# Nanobody substitutions at the surface of L-rhamnose mutarotase

The nanobody studied here covers a mostly helical surface of bacterial L-rhamnose mutarotase, where aromatic and aliphatic side chains lie among charged ones. All structures and outcomes are computed, and none has been confirmed by experiment.

Target sequence: MKCYGLTLCLRDDPDAIAAYIQYHQAVWPQVCARIREVGIHTMRIFLRGRRLFMYIETDDAFDLARDFSRVNEDPVSAEWNRLMATLQERAPEANPDEWWAPMELVFDLDWPQHRHGLAQEREPRS

Starting binder sequence: QVKLEESGGGLVQAGGSLRLSCAASERLTSNDYPAWFRQAPGAEREFVAVIVLRLDTTYYADSVKGRFTISRDNAKVTVYLQMNNLKREDTAVYFCAVNRITGGGSPGRLKLYWGQGTQVTVSS

Folding the sequences together gives this model.
């Protein structure tokens, strides 16, 4: 099981923020099915102000760069994301070719070096 | 501005049928997503059905598949929800909605239009 974090902003418009929240109370069923089909098993989206954080858990074979964009090969999912894009904007940190911008994993409690009571590994993190 | 006027709600016995209508003040285009939502007492509003006009495709919540049909009449700017084999759990306020993508630029802007809601009550 892999995990990823991604970030995006909502437009600085209270109506857009409200609409985004409302849409996500009842995401179209085929959109949810497509997310699972590409290898995403868990997806949680958090909002603070107008900043979104998406947390996903995926298959071990899943590759973010290769597989995340394949959601849009389904026409319904593509239309959903076209609709969502009207409410969203890239985060300031995003590259020009990114919409949801991947975030660096900087800490995992389950890294082997955090498993106290075992022989310590010499590994510097890089 | 799109105004939506719903009709056809009411009281119906379980197993019965009801047809909801939603008259829009403007013609629907491929930038529109006509839909029905419902809200039962003490519950969150939930998706029922949508027409994705650009794809000419309909989608339904699992709880209503095979019993409900969303459709439209472009000439009369009306969206319908045919509800068959109604169950007590279908009791709710039903809302017609039209989401419309407007404007220019990279992505457009979304305008959301809601009807006032119409009560559907399914009795045993």
């Amino acid at each position: 099981m892999k995990c990823y974090g991604l970030t995006l902003c909502l437009r600085d418009d209270p109506d857009a923020i409200a609409a985004y929240i409302q849409y996500h109370q009842a995401v179209w069923p085929q959109v949810c099915a497509r997310i699972r089909e590409v290898g995403i098993h868990t997806m949680r989206i958090f909002l603070r102000g107008r900043r979104l954080f998406m947390y996903i858990e995926t298959d071990d074979a899943f590759d973010l760069a290769r597989d995340f964009s394949r959601v849009n090969e389904d026409p319904v999912s593509a239309e959903w994301n076209r609709l969502m894009a009207t409410l969203q904007e890239r985060a300031p940190e995003a590259n020009p070719d990114e919409w949801w911008a991947p975030m660096e994993l900087v800490f995992d409690l389950d890294w082997p070096q955090h498993r106290h009571g075992l022989a310590q590994e010499r590994e510097p993190r890089s | 501005q799109v105004k939506l006027e719903e009709s056809g709600g009411g009281l119906v016995q379980a197993g019965g049928s009801l047809r909801l209508s939603c008259a829009a003040s403007e013609r629907l285009t491929s930038n529109d997503y006509p839909a029905w939502f419902r809200q039962a007492p003490g519950a969150e509003r939930e998706f029922v059905a949508v027409i994705v006009l650009r794809l000419d495709t309909t989608y339904y919540a699992d709880s209503v598949k095979g019993r409900f049909t969303i459709s439209r009449d472009n000439a009369k700017v009306t969206v319908y929800l045919q509800m068959n084999n109604l169950k007590r759990e279908d009791t709710a306020v039903y809302f017609c909605a039209v989401n419309r993508i407007t404007g220019g630029g990279s992505p457009g802007r979304l305008k959301l239009y809601w009807g006032q809601g119409t009560q559907v009550t399914v009795s045993s």

Each design is made from, and compared with, the best one so far, called the template. CDR1 to CDR3 are the binder's variable loops, which its framework supports.

## L110Y

Binder Leu110, in CDR3, rests against target Tyr23, Leu83 and Leu87. What happens when it becomes a larger, aromatic tyrosine?

Result: The substitution is predicted to be beneficial and joins the template. The binder shifts, placing Tyr110 on target Thr86. Framework Phe37 gains contact with target Ala19 and Tyr23, while some contacts with target Trp28 and Gln30 disappear. The benefit may come from this repositioning.

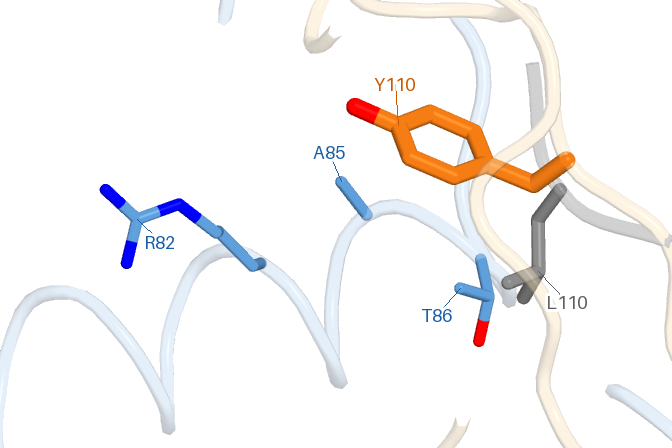
L110Y near target Arg82, Ala85 and Thr86, with the old binder laid onto the new pose (old side chain gray, new orange, target residues blue). The close-ups each come from a single predicted structure, whose polar contacts are dashed; a bond that most other predictions lack is treated as absent in the text.

## Y59M

In CDR2, binder Tyr59 lies against target Trp28 and Pro29. How does a flexible methionine fare here?

Result: A strongly deleterious effect is predicted, and Tyr59 stays. The binder cannot be placed reliably, perhaps because methionine lacks a flat ring to lay against the tryptophan.

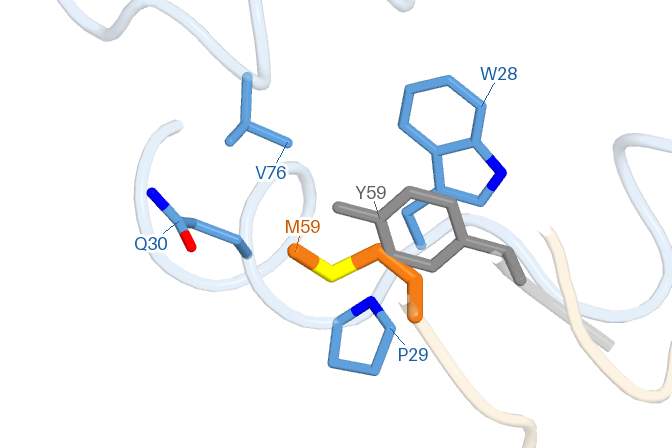
Y59M beside target Trp28 and Pro29.

## Y33F

Binder Tyr33, in CDR1, hydrogen-bonds to target Glu79 and touches Leu83. What does removing its hydroxyl do?

Result: The change is predicted to be beneficial and is kept. Phe33 meets target Arg82 and Leu83, and that arginine also gains contacts with binder Arg54 and the Ser30 backbone. The ring may settle better without a hydroxyl to satisfy.

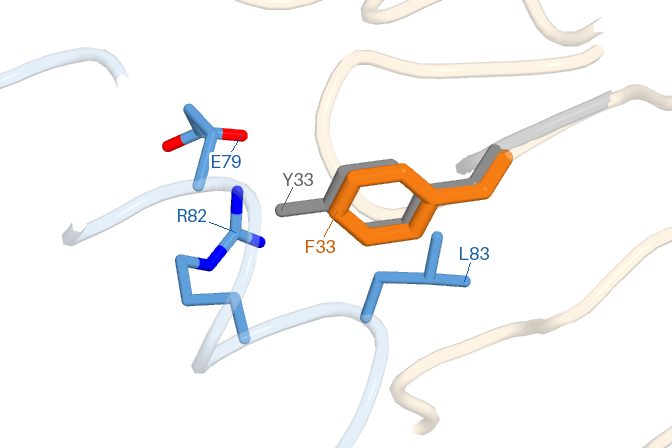
Y33F among target Glu79, Arg82 and Leu83.

## S30D, F33I and I101V

The backbone of binder Ser30 (CDR1) hydrogen-bonds to target Arg82. Binder Phe33 touches target Arg82 and Leu83, and Ile101 (CDR3) touches target Arg82 and Thr86. What follows from adding an acid and shrinking both hydrophobic residues?

Result: The combination is predicted to be strongly deleterious and is dropped. No dependable binding arrangement emerges. Losing the ring may contribute, but this design cannot separate the three effects.

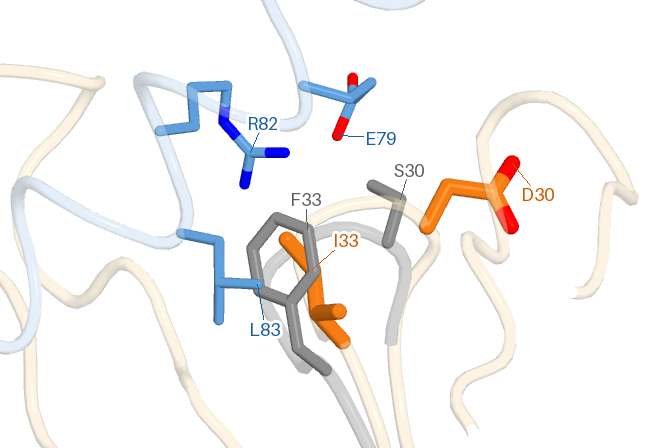
F33I and S30D near target Glu79, Arg82 and Leu83.

## Y59N

Binder Tyr59 still leans on target Trp28. How does a small, polar asparagine compare?

Result: Asparagine is predicted to be strongly deleterious, so the template stands. The binder's placement becomes uncertain. With both hydrophobic and polar replacements disfavored, the aromatic ring probably matters.

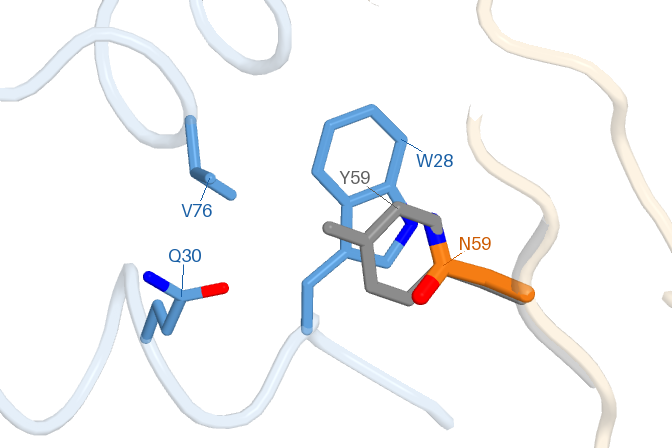
Y59N laid onto the earlier pose, near target Trp28, Gln30 and Val76.

## F33Y, V50L and N99L

Binder Phe33 contacts target Arg82 and Leu83, and Val50 (CDR2) contacts target Tyr23 and Trp28. Asn99 (CDR3) touches target Leu83 and hydrogen-bonds to Thr86. What comes of restoring the hydroxyl and introducing two leucines?

Result: Together they are predicted to be strongly deleterious, and none is kept. Tyr33 hydrogen-bonds to target Glu79 and Arg82, and both leucines retain their predecessors' packing partners. The hydrogen bond to target Thr86 disappears, as do other contacts with Arg82 and Pro75. These losses may outweigh the gains, though no single substitution can be blamed.

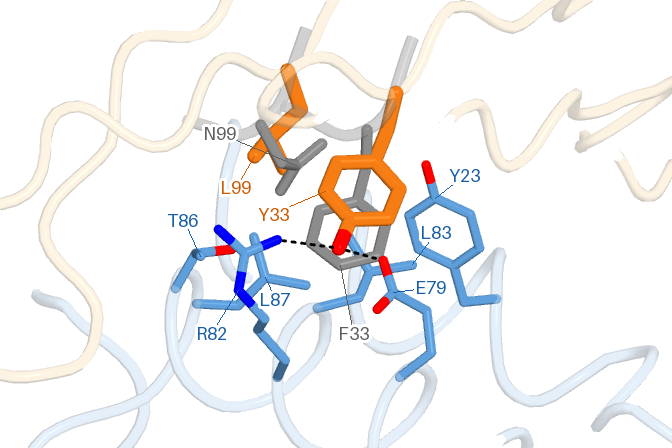
F33Y and N99L with target Tyr23, Glu79, Arg82, Leu83 and Thr86.

## Y110G

Binder Tyr110 now sits on target Ala85 and Thr86. What if its side chain is removed altogether?

Result: Glycine is predicted to be beneficial and enters the template. Its backbone hydrogen-bonds to target Arg11, possibly helped by added flexibility. The tyrosine ring appears dispensable in this pose.

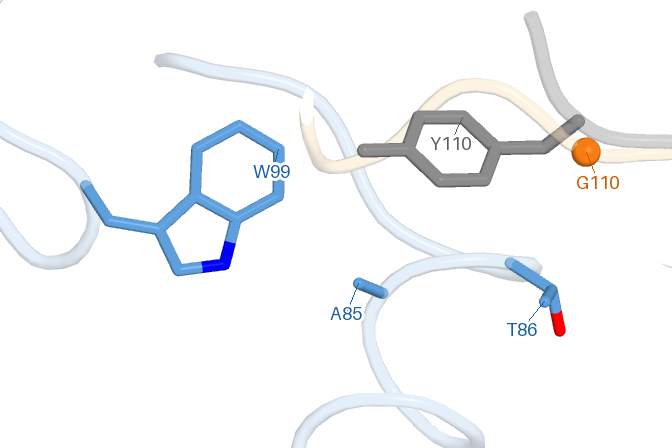
Y110G near target Ala85, Thr86 and Trp99.

## L55E

Binder Leu55, in CDR2, covers target Pro75, Val76 and Glu79. What is the effect of a negative charge here?

Result: The substitution is predicted to be deleterious, and leucine remains. Glu55 touches only target Glu79. Repulsion between the acids and lost hydrophobic contact are both plausible causes.

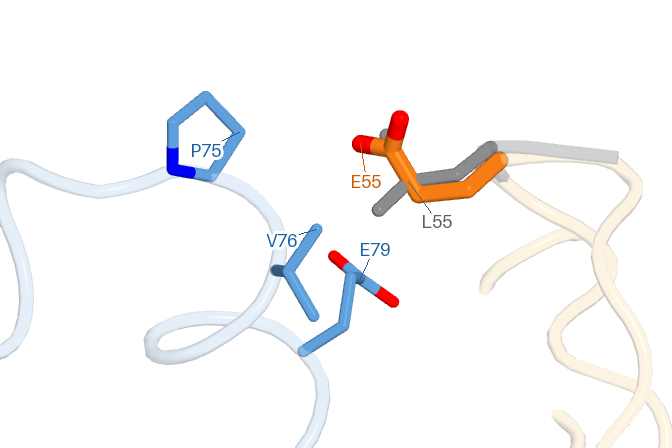
L55E beside target Pro75, Val76 and Glu79.

## L112D

In CDR3, binder Leu112 contacts target Asp15. How does the design respond to aspartate?

Result: The predicted effect is strongly deleterious, so Leu112 is retained. The complex cannot be modelled with confidence. A carboxylate would probably be repelled by target Asp15 and offer less nonpolar surface.

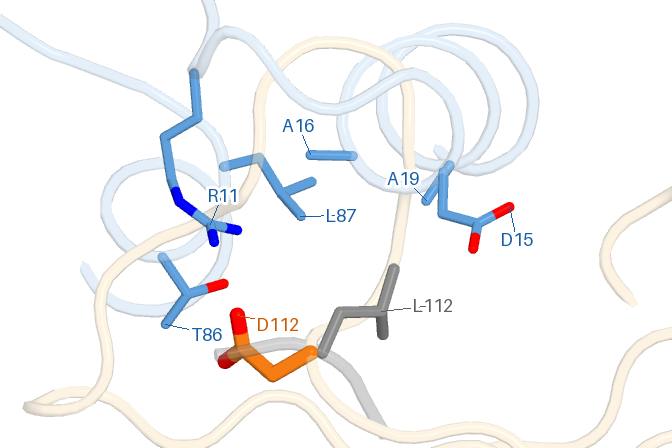
L112D laid onto the earlier pose, near target Arg11, Asp15 and Leu87.

## F33M

Binder Phe33 lies against target Arg82 and Leu83. What changes when a flexible hydrophobic chain replaces its ring?

Result: Methionine is predicted to be strongly deleterious and is not adopted. It touches target Glu79 and Leu83 but not Arg82, and the backbone of framework Arg45 loses its hydrogen bond to target Gln22. A rigid aromatic face may suit the target's arginine better.

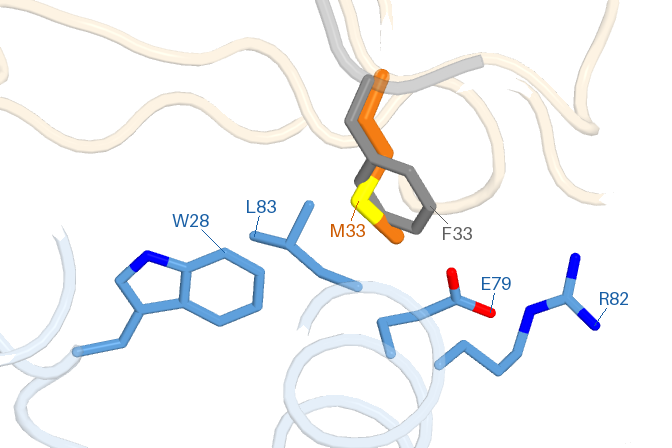
F33M among target Trp28, Glu79, Arg82 and Leu83.

## N99H, I101V and S106G

In CDR3, binder Asn99 now hydrogen-bonds to target Tyr23 and touches Leu83 and Thr86. Binder Ile101 meets target Arg82, while binder Ser106 has no consistent partner. What happens when the first grows and the others shrink?

Result: The set is predicted to be beneficial, and all three carry forward. His99 hydrogen-bonds to target Tyr23 and Thr86 and also touches Leu83 and Leu87. Val101 still meets target Arg82, and the Gly106 backbone hydrogen-bonds to target Arg90. The gains seem to outweigh lost framework contacts with target Gln22 and Ala26, although each substitution's share is unknown.

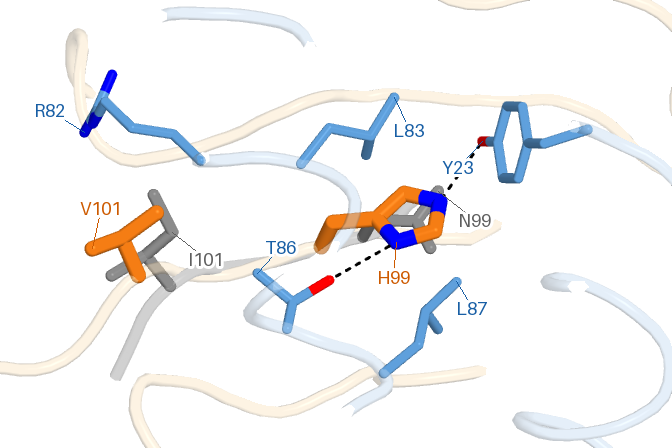
N99H and I101V with target Tyr23, Arg82, Leu83, Thr86 and Leu87.

## F33I

Binder Phe33 now spans target Glu79, Arg82 and Leu83. How does branched isoleucine perform on its own?

Result: It is predicted to be deleterious, leaving the template unchanged. Ile33 reaches only target Leu83, and binder Arg54 no longer rests on target Arg82. Isoleucine apparently lacks the ring's breadth.

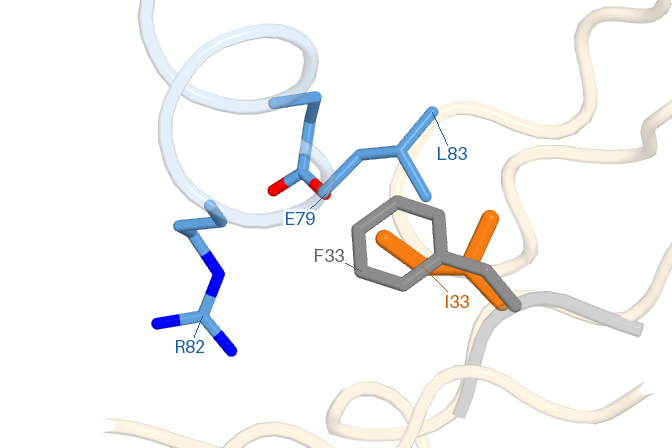
F33I beside target Glu79, Arg82 and Leu83.

## H99E

Binder His99 bridges target Tyr23 and Thr86, next to Leu83 and Leu87. What does glutamate do in its place?

Result: A strongly deleterious outcome is predicted, and histidine stays. No reliable pose is found, perhaps because burying a charge beside the leucines is costly.

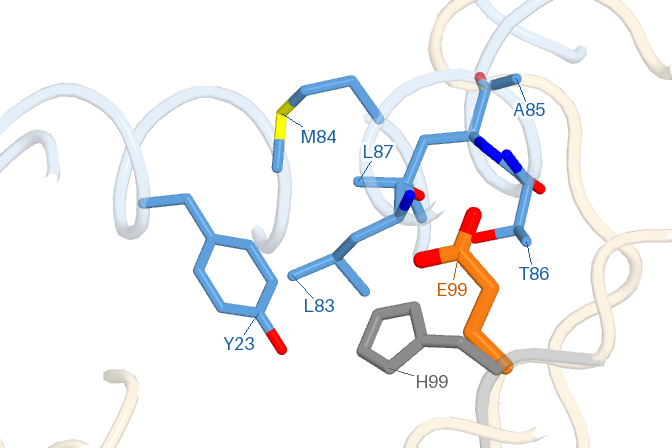
H99E laid onto the earlier pose, near target Tyr23, Leu83, Thr86 and Leu87.

## F33G

The ring of binder Phe33 contacts target Glu79, Arg82 and Leu83. How does CDR1 fare with glycine instead?

Result: Glycine is predicted to be strongly deleterious and is discarded. The binder's position is uncertain, plausibly reflecting lost packing and a looser loop.

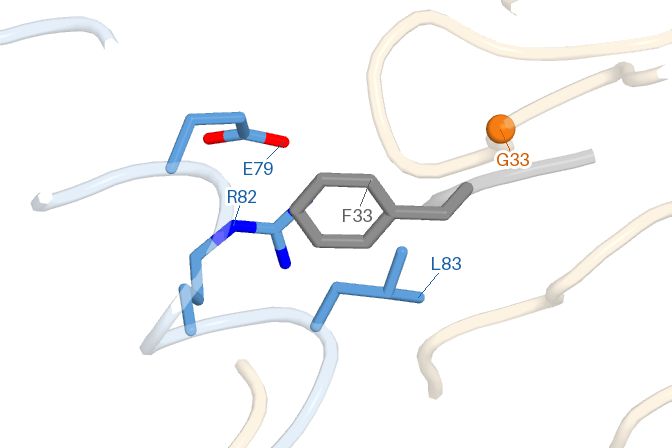
F33G near target Glu79, Arg82 and Leu83.

## P107R

Binder Pro107, in CDR3, shares a backbone-to-backbone hydrogen bond with target Arg90. What does a long, positive side chain do here?

Result: The substitution is predicted to be roughly neutral, and the template keeps proline. Arg107 preserves the backbone bond and adds contacts, including a salt bridge to target Glu89. Repulsion from nearby target Arg50 may cancel these gains.

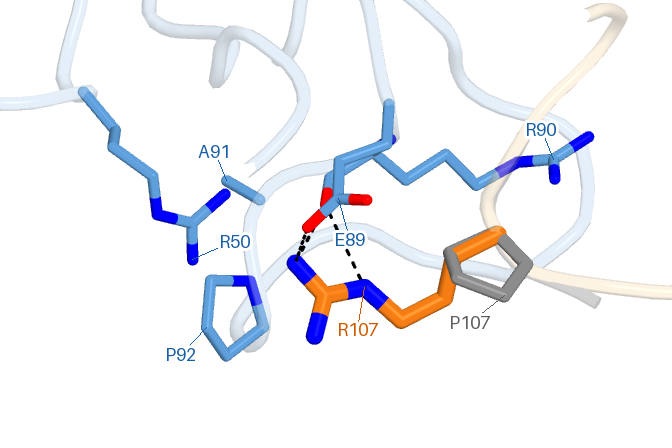
P107R near target Arg50, Glu89 and Arg90.

## What the predictions favor

The best design carries Y33F, N99H, I101V, S106G and L110G, and its predicted binding is far better than that of the starting nanobody.

Final binder sequence: QVKLEESGGGLVQAGGSLRLSCAASERLTSNDFPAWFRQAPGAEREFVAVIVLRLDTTYYADSVKGRFTISRDNAKVTVYLQMNNLKREDTAVYFCAVHRVTGGGGPGRGKLYWGQGTQVTVSS

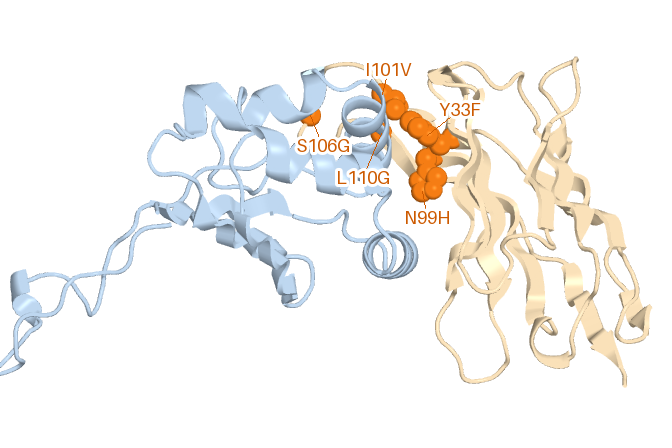
The final complex, with the target pale blue, the binder pale orange and side chains that differ from the start as orange spheres.

At the center of the interface, the predictions favor phenylalanine at binder position 33, against target Glu79, Arg82 and Leu83. They also favor a residue at binder position 99 that can both pack and hydrogen-bond, as histidine does between target Tyr23 and Thr86.

Around this core, the preferred binder has an aromatic ring at 59 for target Trp28, leucine at 55 for target Pro75 and Val76, and leucine at 112 for target Leu87. CDR3 meets target Arg90 through its backbone at 106 and 107, and needs no side chain at 110.

The changes to avoid, according to these predictions, are removing the rings at binder positions 33 and 59, and placing acids at 55, 99 or 112, where they would face the target's own acids or its hydrophobic side chains.